A minibinder against a bacterial adenosine deaminase domain-containing protein

The starting design is a 72-residue, three-helix minibinder that lays its third helix along a mostly helical face of a bacterial adenosine deaminase domain-containing protein. All structures and binding outcomes here are computed predictions, not laboratory measurements.

Target sequence: MTFEDFKPAFDKVAKAGYPCTTHAGEHFGPDTILDAIEKLPVSRIGHGVRISEDESAVKEIIKKGIVLEICPGSNVSLGVYKNYSEHPFPYLRNCGCKVTLNSDDPPFFHTNIGKEYENAHTNFGLSIDNLLDITRTAINAAFIKDDEKKRLQAKVDSWKKSG

Starting binder: SNEELARIILILHDLFFEDLKDYLTESERESLRAIRERFSSGEPPSEAEVIVGLFTQPQIFIEAAERRERAQ

Backbone model:
């Protein structure tokens, strides 16, 4: 089954005005990720970590404004990367990619996302301000209207002023 | 201080919850209840607990906001 087999369904959803996402690149190389963003009308890619293997592909992701929904805990526990020090999340973020932190874990998904942020703080050396920026990226990538994004951003910004 | 951040976590919880409460799943409600109870307990939180509490909430509320958008 190729991405081209799914294109008619994605085009139908996009014509109806719904934004799209797809999963690519957790186990497949950068060519698969680029193929997905070229052939499907997507703005977010689930995982996409192996784009880091091709610097020109990284530049293309940045150019198209694609958001990478990265799951570092899952990547390490499944052996996609040996440990956090070898995980490309910091590299991709430093290159200018739009990156978010996510969890692939069981039905209490949101209780695990705080642990993902804590692990990123501890293991990637990300400051609380860095984690806030990652959260702002997630809000901007959300499939919601612009005025709702502004409202949620204002709530995040109020935390910084209060602290 | 972690105590100041704990207070901020509770304020943000209540503000986000009031805005989006009708769009939360039962699992999400349980998670928010546990966070609120932890930070209301009076026991000083660790830095790890503050980070977990601070960043779990926005993700729950982003998902709830997406559900509200789809329901419209």

On helix 3, I51 and F55 lean on target Y117, P58 meets target T135, and I62 lies against target A138 and I139. Further along, E66 forms a salt bridge with target R44. Helix 1 gathers L5, I8 and L12 around target W159. Each new design makes script-chosen changes to the best binder so far, called the reference.

With I8L+L12F+F55V+E69R, the predicted grip on the target loosens, and the binder cannot be placed reliably. F55 in the reference covers target Y117, L131 and L132, and valine may be too short for that hydrophobic patch, though the other changes could share the blame.

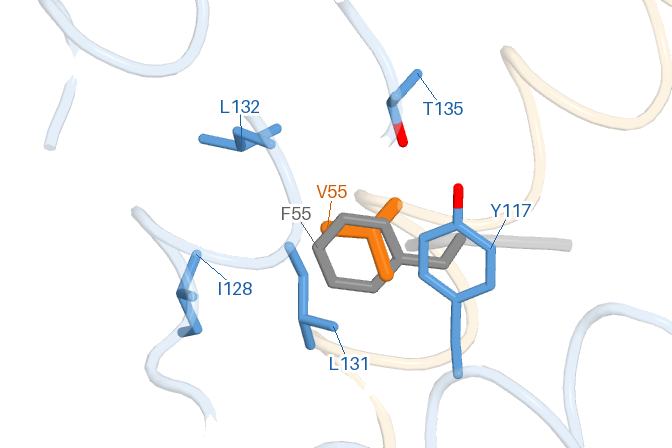
F55V beside target Y117, L131 and L132, with the old side chain gray, the new one orange and target residues blue. Throughout, dashed lines are the polar contacts of just the one model drawn; the text goes by what most predictions agree on, which may be fewer bonds.

For I51A, the computed outcome is a loss. Isoleucine spans target Y117, E118 and H121, and the alanine design has no dependable pose, suggesting that this arrangement relies on the larger side chain.

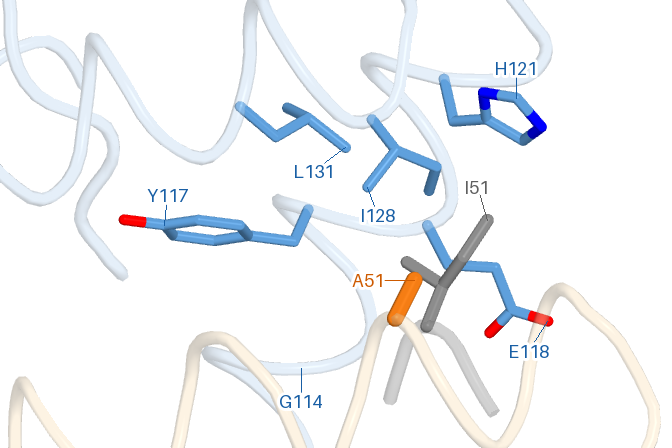
I51A beside target Y117, E118 and H121.

The verdict on I51Q+I62M+E63L+A65S is destabilizing for predicted binding. Its placement is uncertain. A polar amide at 51 may be a poor substitute for isoleucine, but the residues facing target I139 and H110 change too.

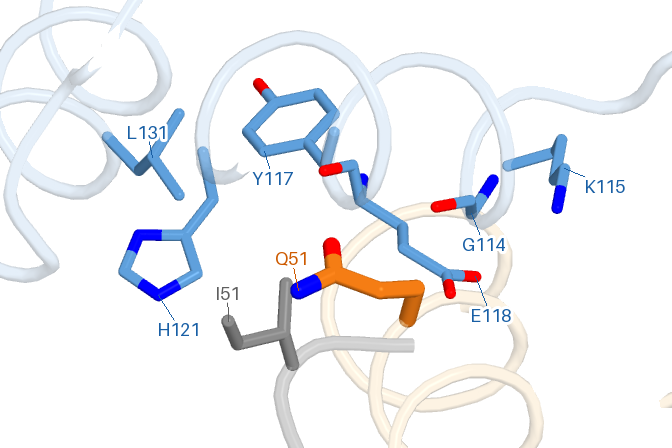
I51Q near target Y117, E118 and H121.

Consider E30D+I51S+E66R+R68K, which is expected to worsen binding. No trustworthy pose emerges. Serine strips bulk from 51, while arginine at 66 would set a positive charge against target R44, and either could be costly.

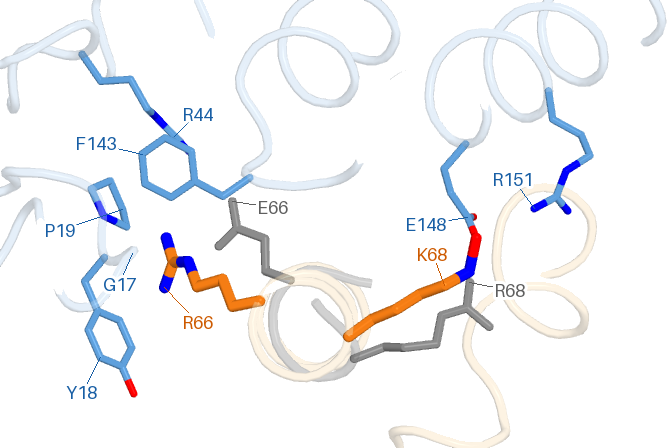
E66R and R68K with target R44, F143, E148 and R151.

With E66V, the modelled grip loosens and the pose becomes uncertain. Besides pairing with target R44, E66 rests against target A142 and F143 and hydrogen-bonds to the latter's backbone. A valine side chain can supply neither polar interaction.

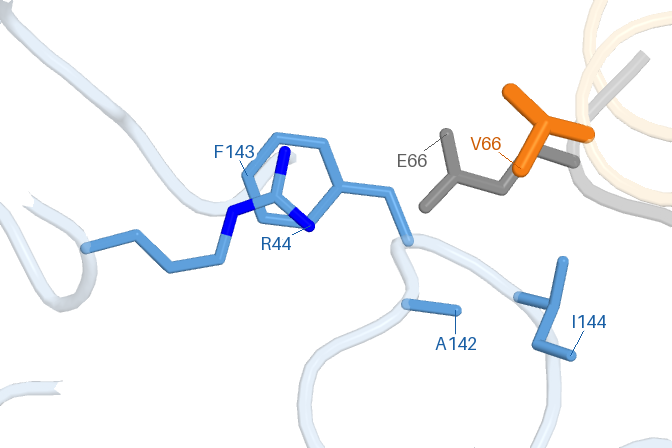
E66V beside target R44, A142 and F143.

E63K+E66Q comes out as a predicted loss against the reference, with no reliable placement. Glutamine can still hydrogen-bond but lacks the charge that complements target R44. Replacing E63, which leans on target H110, may also contribute.

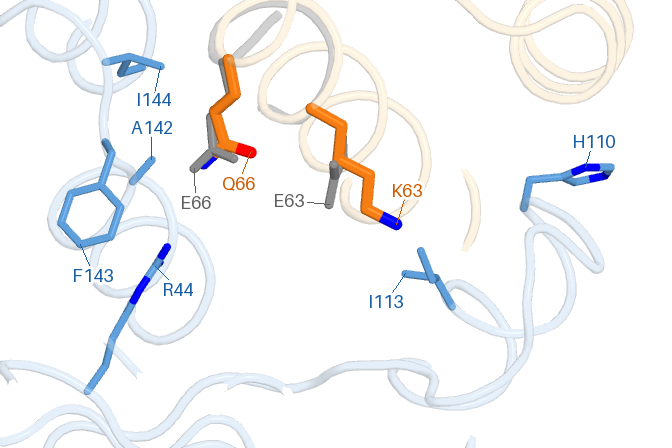
E66Q and E63K with target R44, H110 and F143.

For I51A+E69A, the computed verdict is weaker binding. The pose is unresolved, but trimming both side chains presumably sacrifices packing around target Y117 and against target I144 and K145.

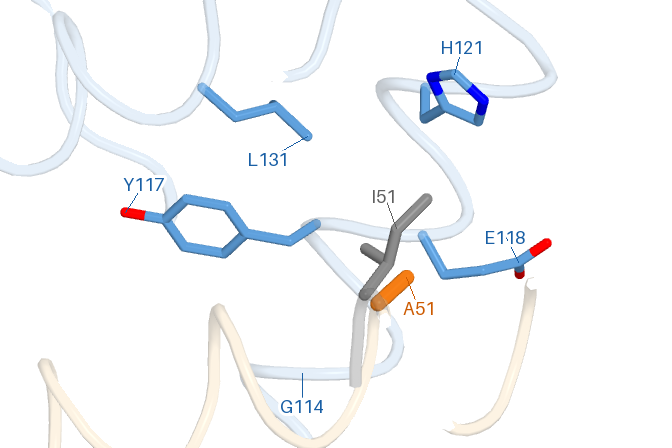
I51A, laid onto the earlier design's pose, near target Y117, E118 and H121.

Take E66M, which is predicted to worsen binding and yields no convincing pose. Methionine offers length without charge. Every replacement tried here removes the carboxylate and fares worse, pointing to the acid itself as what matters.

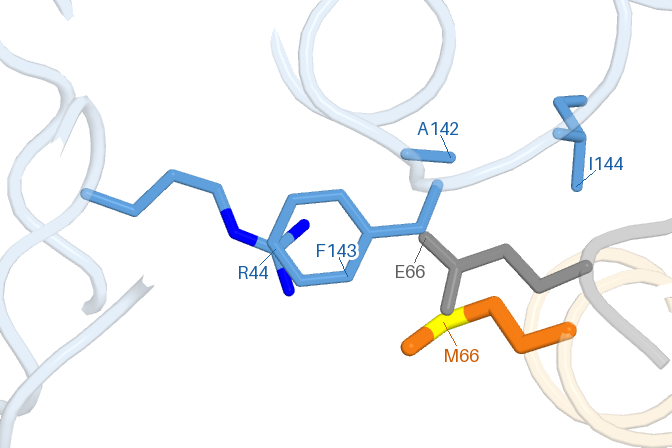
E66M beside target R44, A142 and F143.

With L5Q, the predicted grip tightens, and this design becomes the reference. Glutamine lies against target W159 just as leucine does, so the contacts leave the gain unexplained.

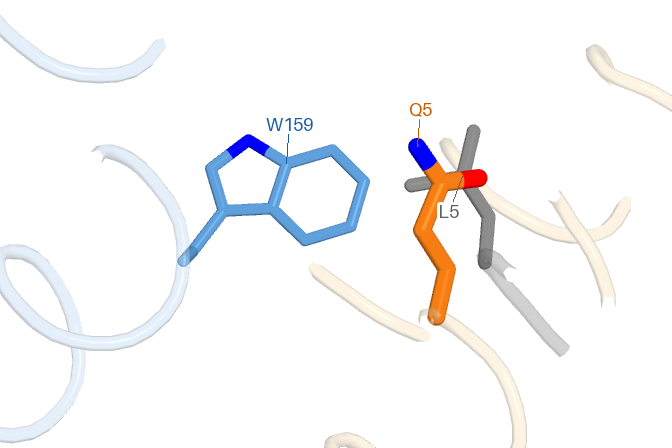
L5Q beside target W159.

The modelled outcome for A48L is a large loss. Alanine sits against target E118, while the leucine design cannot be placed with confidence. Leucine may fit poorly in this arrangement, though no clash is established.

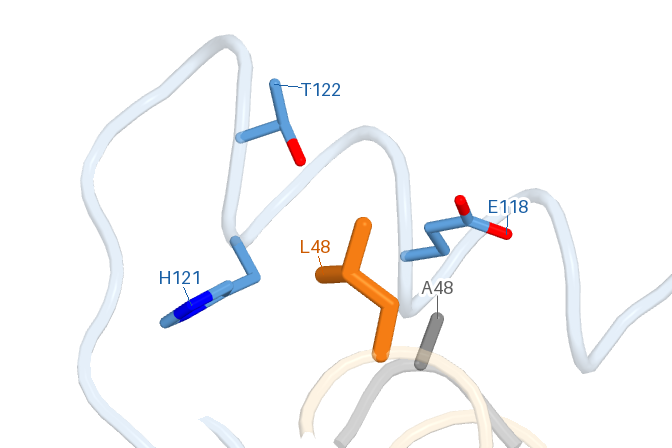
A48L near target E118, H121 and T122.

The verdict on D19F+S27A+S31F+R68E is strongly destabilizing for predicted binding, with no dependable pose. The likeliest cost is electrostatic: D19F removes a salt bridge to target R151, and R68E turns the partner of target E148 into a like charge. Neither is tested alone.

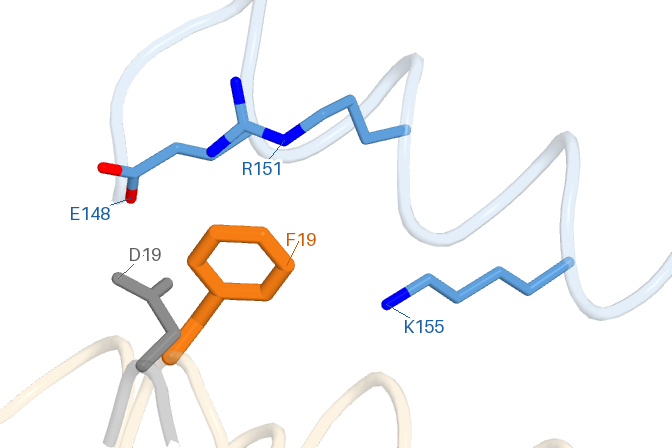
D19F near target E148, R151 and K155.

Consider I8V+S31E, which greatly improves predicted binding and becomes the reference. Where S31 only grazes target T111, glutamate reaches target N112 and hydrogen-bonds to it. V8 has no steady contact, giving up a marginal one with target S162. Elsewhere, I51 gains target L131, T56 loses its hydrogen bond to target G114, and P58 eases off target T135. E31 is the plausible source of the gain, but it is not isolated.

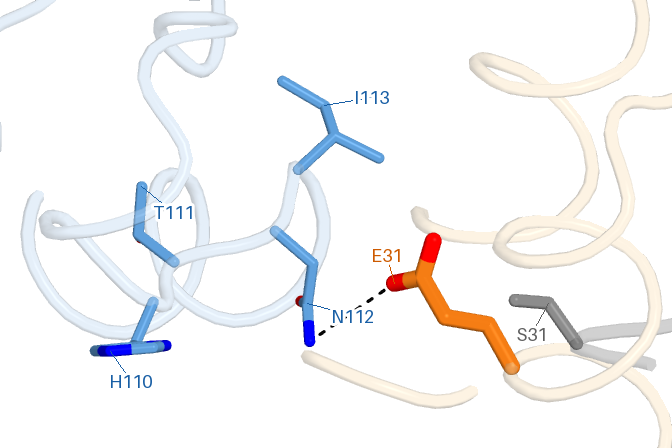
S31E beside target H110, T111, N112 and I113.

With P58I, the computed grip loosens sharply. Isoleucine touches target T135 and I139, improving locally on proline, and ordinarily suits a helix better. Yet the binder shifts, E47 loses its hydrogen bond to target H121, and I51 leaves target L131. The local gain seems to cost the fit further along.

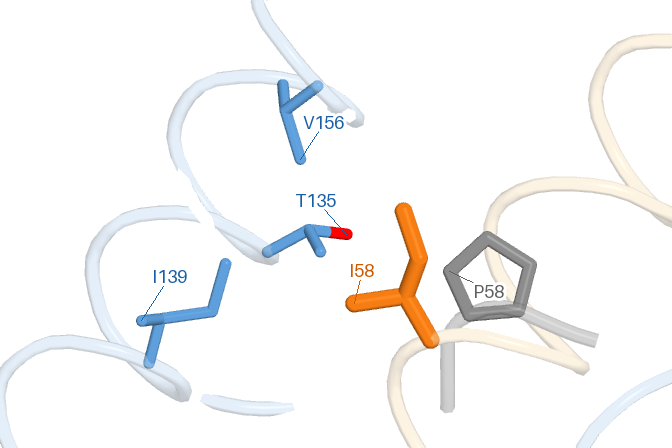
P58I near target T135, I139 and V156.

For A48I+F55L+T56S+P58I, the predicted outcome is a gain, making it the new reference. The pose shifts here too. I58 reaches target L152 as well as T135 and I139, L55 trades target I128 for T135, and S56 settles against target I113. Position 48 moves from target E118 to H121, and E31 gains hydrogen bonds to the target backbone at I113 and G114, although D19 loses its salt bridge. Since P58I alone hurts, as does leucine at 48, these changes probably accommodate one another in the shifted helix.

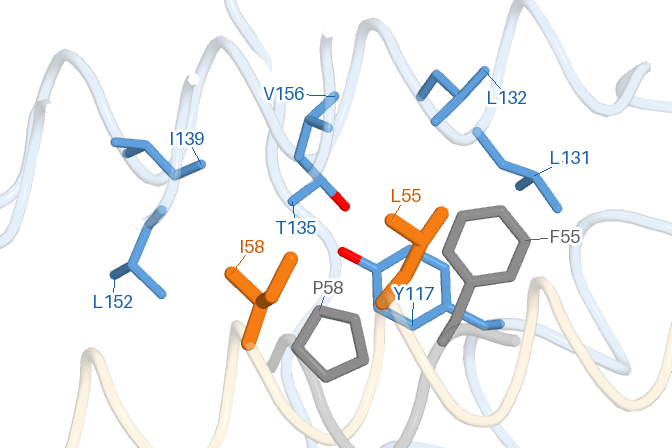
F55L and P58I with target Y117, L131, T135, I139 and L152.

The verdict on E4A+I11E+V50L+I51A is stabilizing for modelled binding, and the changes are carried forward. I11 has no steady contact, whereas glutamate forms a salt bridge with target K155. L50 stays on target W159, and A4 only brushes target S162. Position 51 now faces target I128 and W159, away from its original Y117 patch, and alanine keeps both contacts while losing target L132. That new setting may be why a previously harmful change is tolerated, or its companions may outweigh its cost.

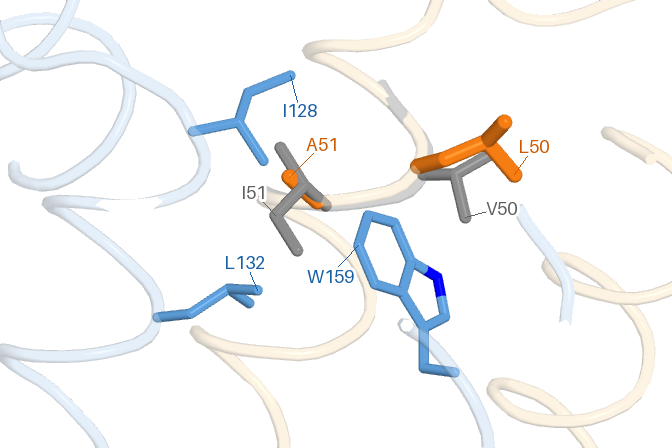
I51A and V50L with target I128, L132 and W159.

Take E31D+V52A, which leaves predicted binding about the same, so the reference stands. Aspartate keeps target N112 but loses the backbone hydrogen bond to target G114. Alanine keeps target E118 while releasing G114 and Y117. New contacts from V8 to target K155 and from I48 to target E118 may compensate.

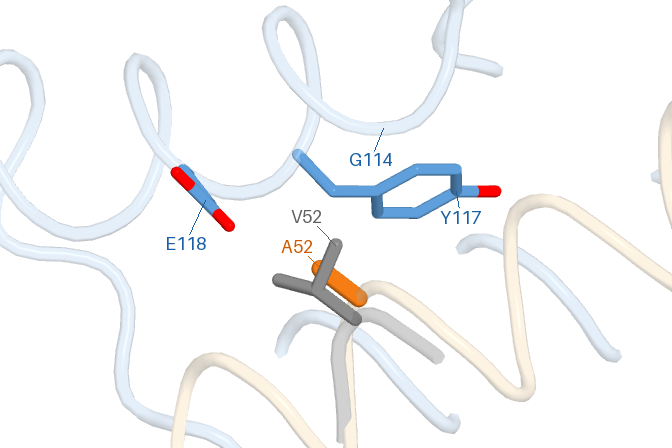
V52A beside target G114, Y117 and E118.

With S1Y+A4G+E11K+S56T, the modelled grip loosens. Lysine at 11 breaks the salt bridge with target K155, position 1 loses its backbone hydrogen bond to target S162, and glycine may weaken helix 1. T56 adds contact with target G114, but Q59 leaves target Y117 and I62 leaves target A142. The charge reversal is a reasonable suspect among several.

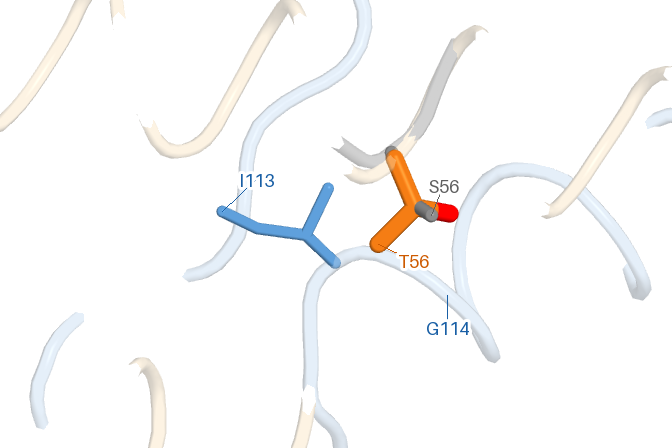
S56T beside target I113 and G114.

The best design overall is therefore the one produced by E4A+I11E+V50L+I51A, on top of L5Q, I8V+S31E and A48I+F55L+T56S+P58I. It is predicted to bind far better than the start, with a confidently modelled interface.

Final binder: SNEAQARVILELHDLFFEDLKDYLTESEREELRAIRERFSSGEPPSEIELAVGLLSQIQIFIEAAERRERAQ

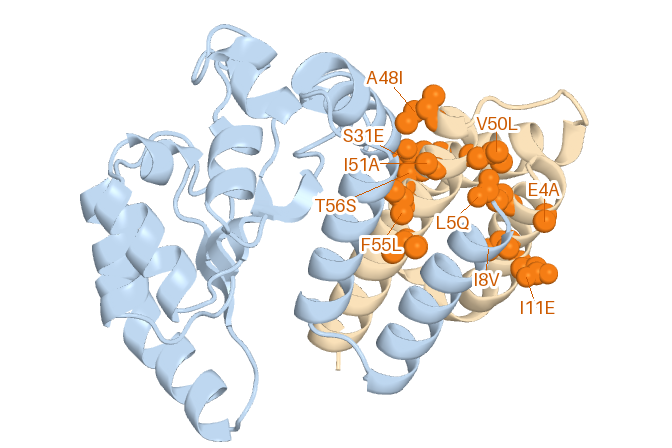
The final complex, with the target pale blue, the binder pale orange and side chains that differ from the start as orange spheres.

The predictions favor an aliphatic face on helix 3: L55 against target Y117, L131 and L132, I58 against target T135, I139 and L152, and I62 against target A138 and I139. Binder Q5, V8, L50 and L54 surround target W159. Around this core they favor acids, most clearly E66 opposite target R44. Support for E11 opposite target K155, an acid at 31 beside target N112, and R68 opposite target E148 comes only from combined changes.

They disfavor neutralizing E66, reversing charges in the salt bridges, and resizing core positions in isolation. Position 51 appears to need hydrophobic bulk while it faces target Y117, and larger side chains at 48 and 58 are favored only in company with smaller ones at 55 and 56. That face of the helix is best designed as a unit.